The binder covers a patch of late control gene D protein (GPD) made up of several strands, a stretch of helix and the loop that follows it. The surface mixes acidic and basic side chains with polar and hydrophobic ones.

Target sequence: MKLQIEGQSLRVRIGEVELASLLVGQPVVSHTRFTHDMSLSCTLRAVAGAAARFSGPAVAWTIDLPEDSLRAYAATLPSRDGLTFVLESGEGEPLELLFDVDVRDSVRHRRAK

Starting antibody Fv: VH: QVQLQESGPGLVKPSETLSLTCTVSGFSVSFHRLHWVRQAPGKGLEWLGVIDQDKDTYYNTPFTSRLTISVDTSKNQFSLKLSSVTAADTAVYYCARSVADALAHWGQGTLVTVSS VL: EIVLTQSPDFQSVTPKEKVTITCRASQSIGGYLHWYQQKPDQSPKLLIKHASSLESGIPSRFSGSGSGTDFTLTINSLEAEDAATYYCQQSGSDLSTFGQGTKLEIK

Here is the predicted structure of the unmutated complex.
């Protein structure tokens, strides 16, 4: 899992193996230790419903992605485009989320099948 | 609703730089692959290039030395600059957004004439 | 560069006939071929993505097939509004290309 943050923009990139896990109901987790006293975990989940959601405490993110959107997106792979969501963040600008699967990993994975 | 609209000068002198802006609404320029396509009068479609979500650019081979595509996230716009233009660069210019690698959304197009 | 060659360049057709347009790639592009319709003085319109997937809102008389280097757009039972120029486009390379176009006119 690769995370990129710029202002109110959050990008999450995974590979095909991680996508396969996500689509069978297994969470995908990334963990980063910044210091002895500070780390971040980020958990992706495929969920029922139409809405993406960002939740959890500052050091343990949970990102819920609509399962139907993930399956529709997976059917278009390999793709250089991704899924985008606009999430409420309280006052001010919303959180914009880009979720994508690494296109080079997707090409290698799909050709091997 | 997803909308794209081209703007810029309709007339450019030879040897100068053609500069166009695509203003978008209904999506963020930061999260999409954004394309420029042109069509000379009476001719077919010609793909010029794309800027991706990492701001990496890919230009069609004849344009690699003359073409610049860029984004302005604060204005939700992306731009085309084509340097050293000639009459052969006279065309309708389209901005477009891809979805699943297909050009699903197009601007209305703007005619740019290169003439003395 | 991947060159796309369409056939025919021009075709005059009678309503309700079946029309077939081909697109041939100079090298394999898998299923990364898309079809567009362009009417006079209008922007191109996406019809078919990934060789065979019909875009939402496009009539079911349009269909696409093919893989690798040989692709086909089919219009079953042509309607008068289908008079347009049709383009194929490949996205199998980082550098995309269009075919030269196929103009359909109604007799």
């Amino acid at each position: 899992m690769k995370l990129q943050i710029e202002g109110q923009s959050l990008r999450v990139r995974i590979g095909e193996v991680e996508l396969a896990s996500l689509l069978v109901g297994q969470p995908v987790v990334s963990h980063t230790r910044f210091t002895h006293d500070m780390s971040l975990s980020c958990t992706l989940r495929a969920v029922a419903g139409a809405a993406a959601r960002f939740s959890g405490p500052a050091v343990a993110w949970t990102i819920d992605l609509p399962e139907d959107s993930l399956r529709a997106y997976a059917a278009t792979l390999p793709s250089r485009d991704g899924l985008t969501f606009v999430l409420e963040s309280g006052e001010g600008e919303p959180l914009e989320l880009l979720f994508d699967v690494d296109v080079r990993d997707s090409v290698r994975h799909r050709r091997a099948k | 609703q997803v909308q794209l609209q081209e703007s810029g000068p309709g007339l450019v002198k030879p040897s100068e730089t053609l500069s166009l802006t695509c203003t978008v609404s209904g999506f963020s320029v930061s999260f999409h692959r954004l394309h420029w396509v042109r069509q000379a009068p009476g001719k077919g479609l010609e793909w010029l290039g794309v800027i991706d979500q990492d701001k990496d650019t890919y230009y069609n081979t004849p344009f690699t030395s003359r073409l610049t595509i860029s984004v302005d996230t604060s204005k939700n716009q992306f731009s085309l600059k084509l340097s050293s233009v000639t009459a052969a660069d006279t065309a309708v210019y389209y901005c477009a957004r891809s979805v699943a690698d297909a050009l699903a959304h197009w601007g209305q197009g703007t005619l740019v004439t290169v003439s003395s | 560069e991947i060159v796309l060659t369409q056939s025919p360049d021009f075709q005059s057709v009678t309503p309700k006939e079946k029309v077939t347009i081909t697109c041939r790639a100079s090298q394999s592009i898998g299923g990364y071929l898309h079809w567009y319709q362009q009417k006079p003085d209008q922007s191109p319109k996406l019809l078919i993505k990934h060789a065979s997937s019909l875009e939402s809102g496009i009539p079911s008389r349009f269909s696409g097939s093919g893989s690798g280097t040989d692709f086909t757009l089919t219009i079953n039972s042509l309607e008068a509004e289908d008079a347009a120029t049709y383009y194929c486009q490949q996205s199998g390379s980082d550098l995309s290309t269009f075919g030269q176009g196929t103009k359909l006119e109604i007799k």

Residues are numbered sequentially along each chain, not by an antibody scheme. Binder residues are marked VH or VL, and unmarked residues are the target's. All structures and outcomes here are computed predictions, so experiments might show otherwise.

## Round 1: VH 99 and 100

What happens to the starting design on changing VH Val99 to Glu and VH Ala100 to Val?

Prediction: It becomes a far better predicted binder and is now the current lead. In CDR-H3, VH Ala100 rests against Thr76. Valine keeps that contact and the backbone hydrogen bond to Asp81, and also reaches Tyr73 and Gly82. VH 99 only grazes the target as either residue, while contacts shift in CDR-H1, where VH Ser30 gains a hydrogen bond to Glu6. Fuller packing against the helix is a plausible cause, but neither replacement is tested alone.

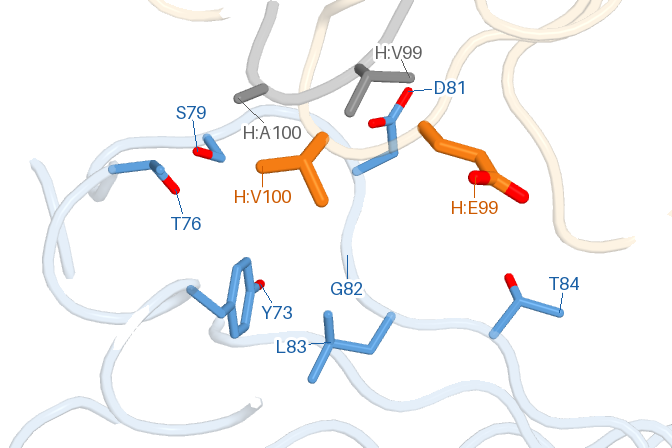
VH Val99 to Glu and VH Ala100 to Val near Tyr73, Thr76, Asp81 and Gly82, with old side chains gray, new ones orange and target residues blue. Throughout, dashed lines are the polar contacts of just the one model drawn; the text counts only contacts that most of the models share.

## Round 2: VH 54

Does lengthening an acid in CDR-H2, VH Asp54 to Glu, matter?

Prediction: The variant is a better predicted binder and becomes the current lead. Going into this round, the aspartate forms a salt bridge with Arg11 only, whereas glutamate pairs with Arg11 and Arg13. Its extra methylene probably brings the charge within easier reach of these strand arginines.

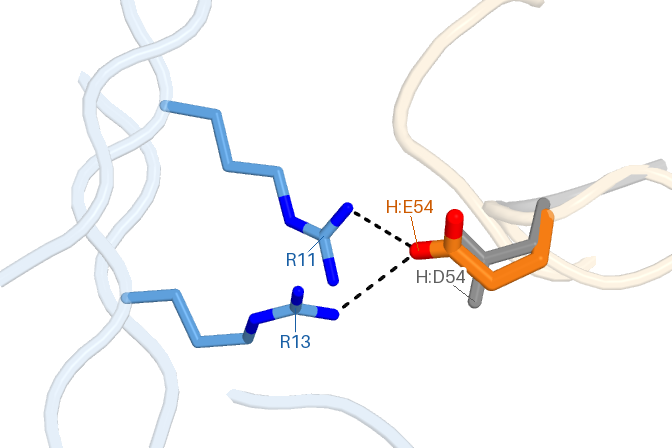
VH Asp54 to Glu beside Arg11 and Arg13.

## Round 3: VH 27 and 30

How does the design fare with VH Phe27 to Arg and VH Ser30 to His?

Prediction: This is a far poorer predicted binder, so the current lead stays. VH Phe27 hardly meets Glu96, and the arginine lies against Val86 instead. VH His30 keeps the serine's hydrogen bond to Glu6. Nearby, VH Ser28 loses its backbone bond to Glu96 and VH Phe31 leaves Ile5, suggesting that CDR-H1 sits less well despite a new salt bridge from VH Arg97 to Glu96.

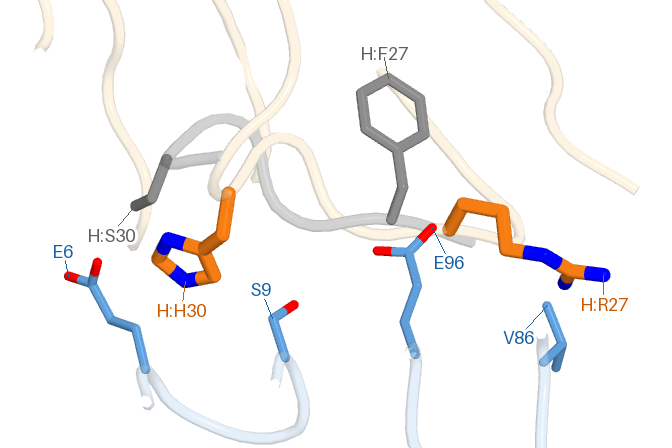
VH Phe27 to Arg and VH Ser30 to His, with Glu6, Val86 and Glu96.

## Round 4: VH 98

What does VH Ser98 to Tyr do in CDR-H3?

Prediction: It gives a much poorer predicted binder and is dropped. Serine's small side chain hydrogen-bonds to Asp81, while tyrosine only presses against it, and VH Arg33 stops packing there. The ring probably crowds a spot suited to a compact hydrogen-bond donor.

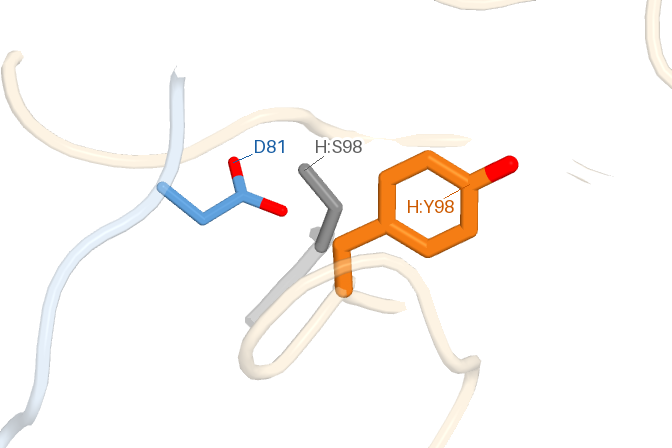
VH Ser98 to Tyr next to Asp81.

## Round 5: VH 33 and 54

What follows from VH Arg33 to Ser together with VH Glu54 to Met?

Prediction: A far poorer predicted binder results, and neither replacement is kept. In the current lead, VH Arg33 lies against Arg80 and forms a salt bridge with Asp81, while VH Glu54 pairs with Arg11 and Arg13. Neutral side chains cannot supply that charge pairing, which may explain the decline. The variant cannot be placed reliably on the target, so its contacts are unknown.

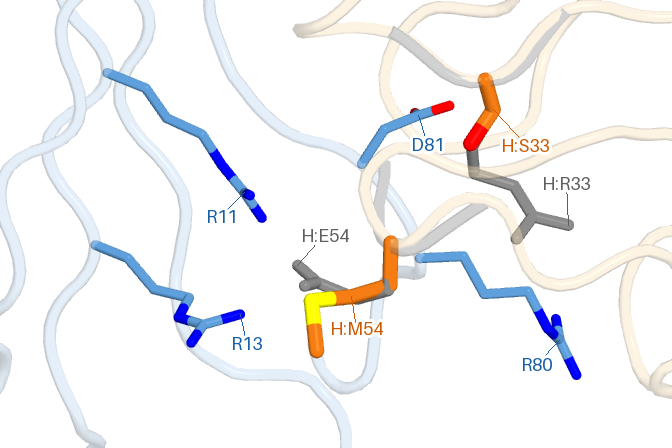
VH Arg33 to Ser and VH Glu54 to Met, overlaid on the earlier design's pose, with Arg11, Arg13, Arg80 and Asp81.

## Round 6: VH 99

Does VH Glu99 to Asp change anything?

Prediction: The variant is about as good a predicted binder as the current lead, which keeps its glutamate. Either acid only brushes Asp81, Gly82 and Thr84, so the difference in length seems to matter little here.

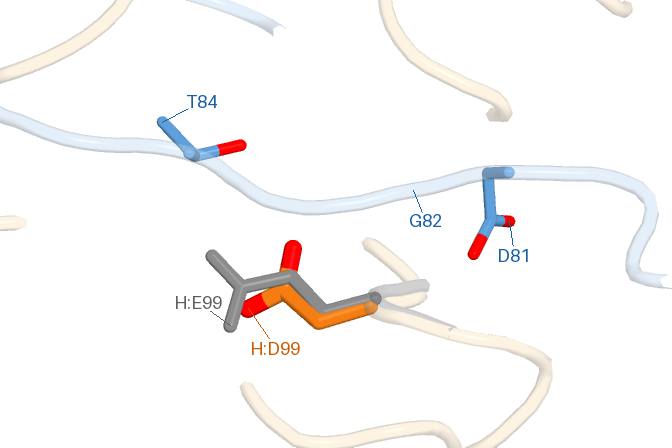
VH Glu99 to Asp near Asp81, Gly82 and Thr84.

## Round 7: VH 28

What is the effect of VH Ser28 to Asp in CDR-H1?

Prediction: The design is a poorer predicted binder, and serine stays. The backbone hydrogen bond to Glu96 survives, but the new carboxylate sits close to Glu6, and repulsion between them is a likely cost. Packing is also lost between VH Phe31 and Ile5, and between VL Tyr32 and Pro78.

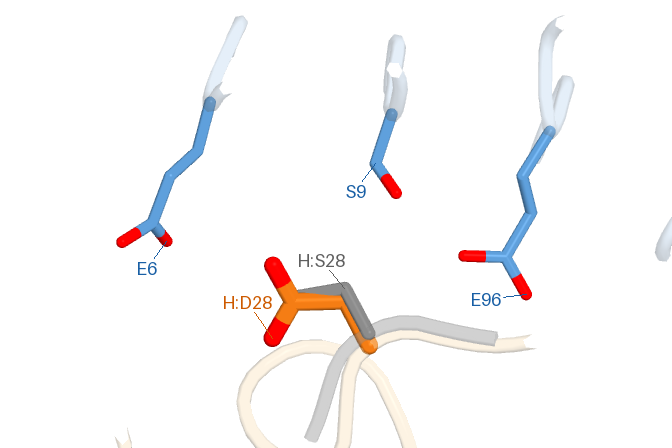
VH Ser28 to Asp among Glu6, Ser9 and Glu96.

## Round 8: VH 53 and VL 93

How do VH Gln53 to Leu and VL Ser93 to Arg perform together?

Prediction: They make a far poorer predicted binder and are set aside. Leucine still rests on Arg11 but lacks the amide with which glutamine bonds to the Arg80 backbone. VH Val100 also loses its backbone bond to Asp81 and its contact with Gly82. VL 93 scarcely reaches Arg80 before or after. A looser hold on the target's loop may be responsible, though either replacement could contribute.

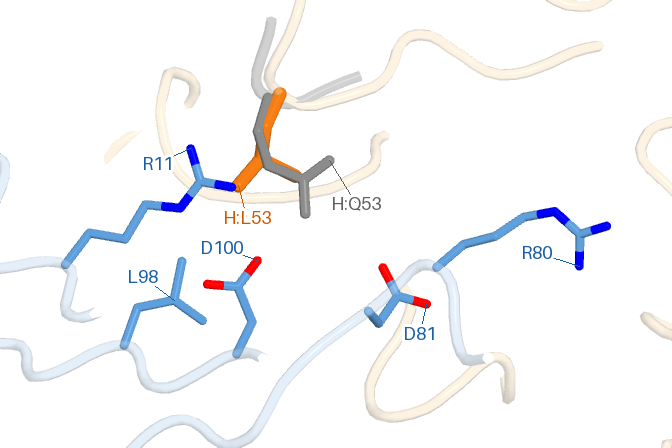
VH Gln53 to Leu, with Arg11, Arg80 and Asp81.

## Round 9: VH 33 and VL 91

What comes of VH Arg33 to Gly plus VL Ser91 to Gly?

Prediction: This variant is a much poorer predicted binder, leaving the current lead in place. Glycine removes the VH side chain that lies across Arg80 and Asp81. VL Ser91 bonds to Arg80 through its backbone, which glycine could do in principle, but added flexibility may unsettle both binder loops. No dependable model of the complex is available to check this.

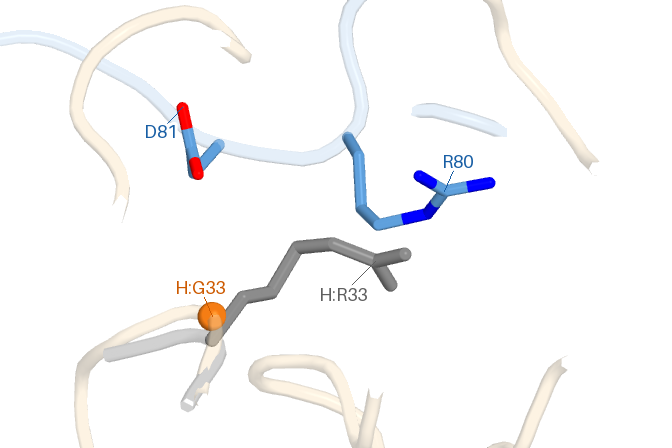
VH Arg33 to Gly beside Arg80 and Asp81.

## Round 10: VH 28 and VL 32

What if VH Ser28 to Thr is paired with VL Tyr32 to Ala?

Prediction: The pair yields a better predicted binder, which takes over as the current lead. Threonine keeps the backbone bond to Glu96 and adds side-chain hydrogen bonds to Ser9 and Glu96, perhaps because its branching steadies the hydroxyl. Alanine gives up the tyrosine's packing and hydrogen bond at Pro78, and VH Arg33 loses its salt bridge with Asp81. The new bonds may outweigh these losses, but the separate effects of the replacements are unknown.

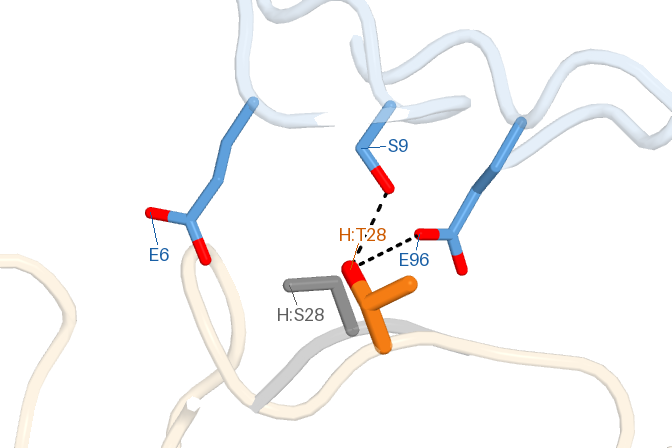
VH Ser28 to Thr, with Glu6, Ser9 and Glu96.

## Round 11: VH 31 and 32

How does the design respond to VH Phe31 to Leu and VH His32 to Asn?

Prediction: It is a poorer predicted binder, and both replacements are discarded. VH Phe31 spreads over Gln4, Ile5, Glu6, Ser9, Arg11 and Leu98, whereas leucine reaches only Gln4, Ser9 and Leu98. Asparagine preserves the histidine's hydrogen bond to Glu96 but not its packing against Thr84, Glu96 and Leu98. The flat rings appear to cover these strands more fully.

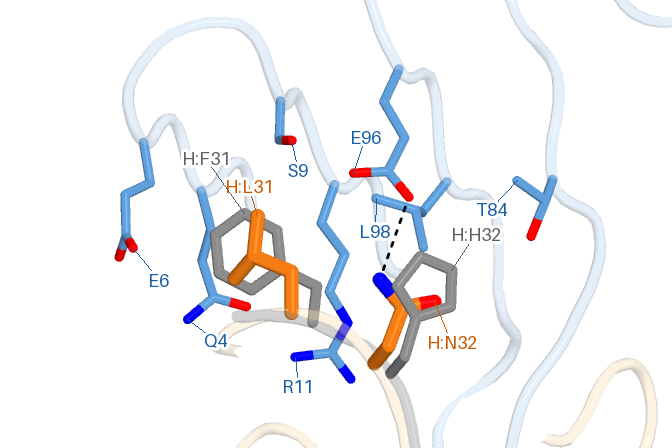
VH Phe31 to Leu and VH His32 to Asn, with Gln4, Ser9, Thr84, Glu96 and Leu98.

## Round 12: VH 27 and 53

Where do VH Phe27 to Tyr and VH Gln53 to Trp leave the design?

Prediction: They leave it a far poorer predicted binder and are not carried forward. Tyrosine gains packing against Val86 and Glu96, where phenylalanine makes little contact. Tryptophan stays on Arg11 but loses the bond to the Arg80 backbone, as leucine does in round 8. The VH Glu54 salt bridge to Arg11 and the VH Thr28 bond to Ser9 also go. Both rounds suggest a role for the glutamine, though neither isolates it.

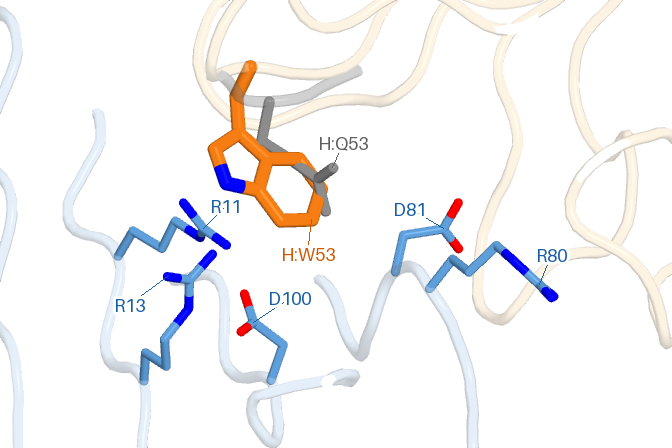
VH Gln53 to Trp near Arg11, Arg13 and Arg80.

## Round 13: VH 31 and VL 91

What about VH Phe31 to Asp with VL Ser91 to Asp?

Prediction: The result is a much poorer predicted binder, and the current lead stands. Its position on the target is too uncertain for contacts to be read. Trading the broadly packed VH ring for a small acid near Glu6 is plausibly costly, and the VL replacement may disturb the backbone bond to Arg80.

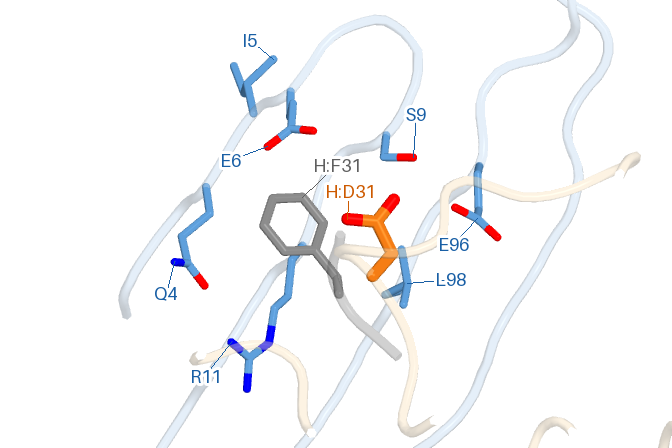
VH Phe31 to Asp, overlaid on the earlier design's pose, with Gln4, Glu6, Ser9 and Leu98.

## Round 14: VH 32

What does VH His32 to Ser do on its own?

Prediction: It makes a poorer predicted binder, so histidine is retained. Histidine packs against Thr84, Glu96 and Leu98 and hydrogen-bonds to Glu96, while serine merely skims Leu98. VH Glu54 also loses its salt bridge with Arg11. Serine is probably too short to span the gap to the strands.

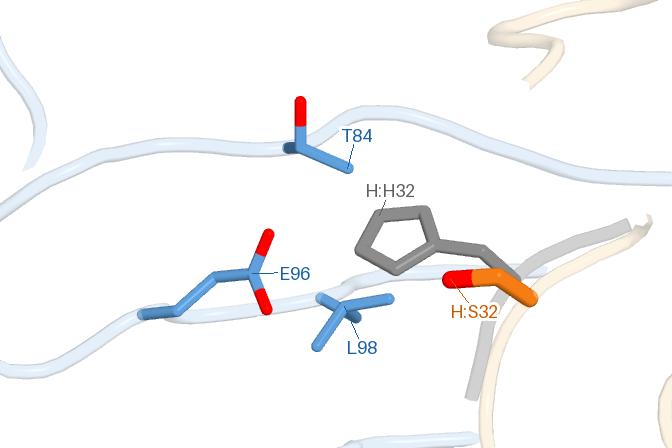
VH His32 to Ser facing Thr84, Glu96 and Leu98.

## Round 15: VH 101

How does a charge reversal in CDR-H3, VH Asp101 to Lys, turn out?

Prediction: The lysine variant is a far poorer predicted binder and is not kept. Although close to the like charge of Asp81, the aspartate hydrogen-bonds to Ser79 and the Arg80 backbone, and its own backbone bonds to Asp81. Lysine is longer, and its charged amine cannot accept hydrogen bonds, so it probably breaks this network. The variant has no trustworthy bound structure to confirm that.

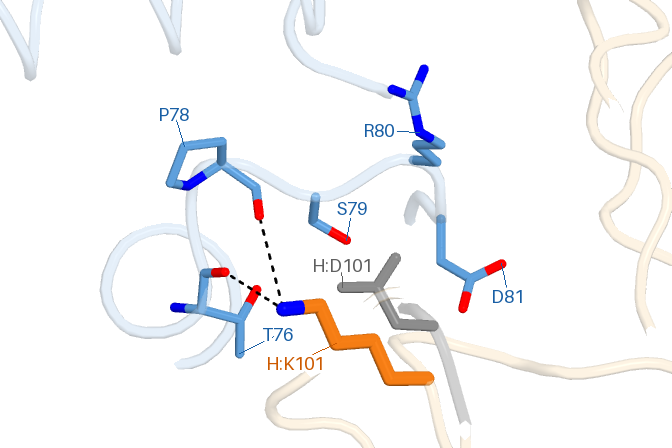
VH Asp101 to Lys beside Ser79, Arg80 and Asp81.

## Round 16: VH 28 and 31

What happens with VH Thr28 to Gln and VH Phe31 to Glu?

Prediction: Together they produce a far poorer predicted binder, and the current lead is unchanged. They remove the hydroxyl that bonds to Ser9 and Glu96 and the ring that covers the strands, while introducing an acid that could repel Glu6. Any of these might matter, but how the variant would sit is unresolved.

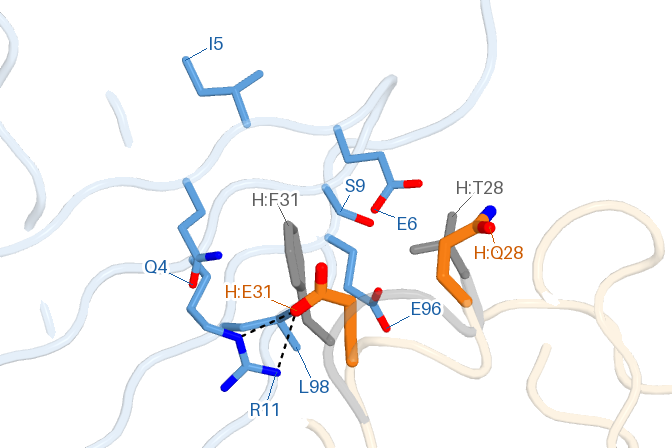
VH Thr28 to Gln and VH Phe31 to Glu, overlaid on the earlier design's pose, with Glu6, Ser9, Glu96 and Leu98.

## The resulting design

The best of the series is the lead from round 10, a far better predicted binder than the start, with a confidently modelled interface. It carries VH Ser28 to Thr, VH Asp54 to Glu, VH Val99 to Glu, VH Ala100 to Val and VL Tyr32 to Ala.

Its sequence: VH: QVQLQESGPGLVKPSETLSLTCTVSGFTVSFHRLHWVRQAPGKGLEWLGVIDQEKDTYYNTPFTSRLTISVDTSKNQFSLKLSSVTAADTAVYYCARSEVDALAHWGQGTLVTVSS VL: EIVLTQSPDFQSVTPKEKVTITCRASQSIGGALHWYQQKPDQSPKLLIKHASSLESGIPSRFSGSGSGTDFTLTINSLEAEDAATYYCQQSGSDLSTFGQGTKLEIK

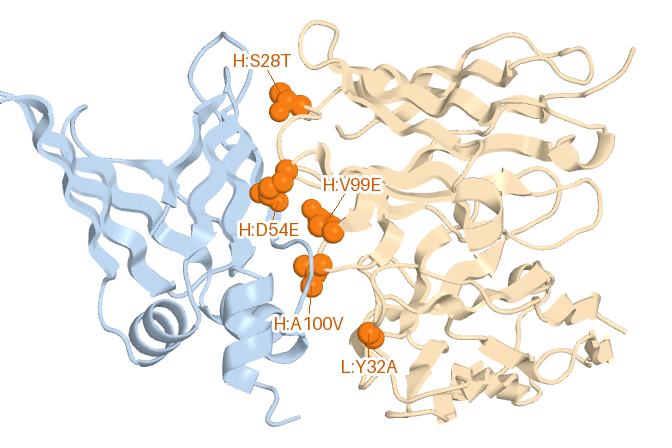
The whole final complex, with the target pale blue, the binder pale orange and side chains that differ from the start as orange spheres.

## What does this target want from a binder?

Over the strands, the predictions favor rings at VH Phe31 and VH His32, a small neutral hydroxyl side chain at VH 28, and an acid at VH 54, where glutamate pairs with Arg11 and Arg13. Against the helix, they favor a compact hydrophobic valine at VH 100, although it is tested only alongside an acid at VH 99, where glutamate and aspartate do about equally well.

Around the loop from Ser79 to Asp81, they favor closely fitted polar partners: a small donor at VH Ser98 and a short acceptor at VH Asp101. VH Arg33 and the amide of VH Gln53 also appear useful, on the evidence of paired replacements. VL Asp94 and the backbones of VL Ser91 and VL Gly92 engage Arg80, whereas the VL Tyr32 ring can be spared, at least alongside VH Thr28.

The predictions argue against acids near Glu6 at VH 28 or 31, shrinking the rings at VH 31 and 32, bulk at VH 98 and a positive charge at VH 101. Less certainly, they also disfavor a small residue at VH 33 or a hydrophobic one at VH 53.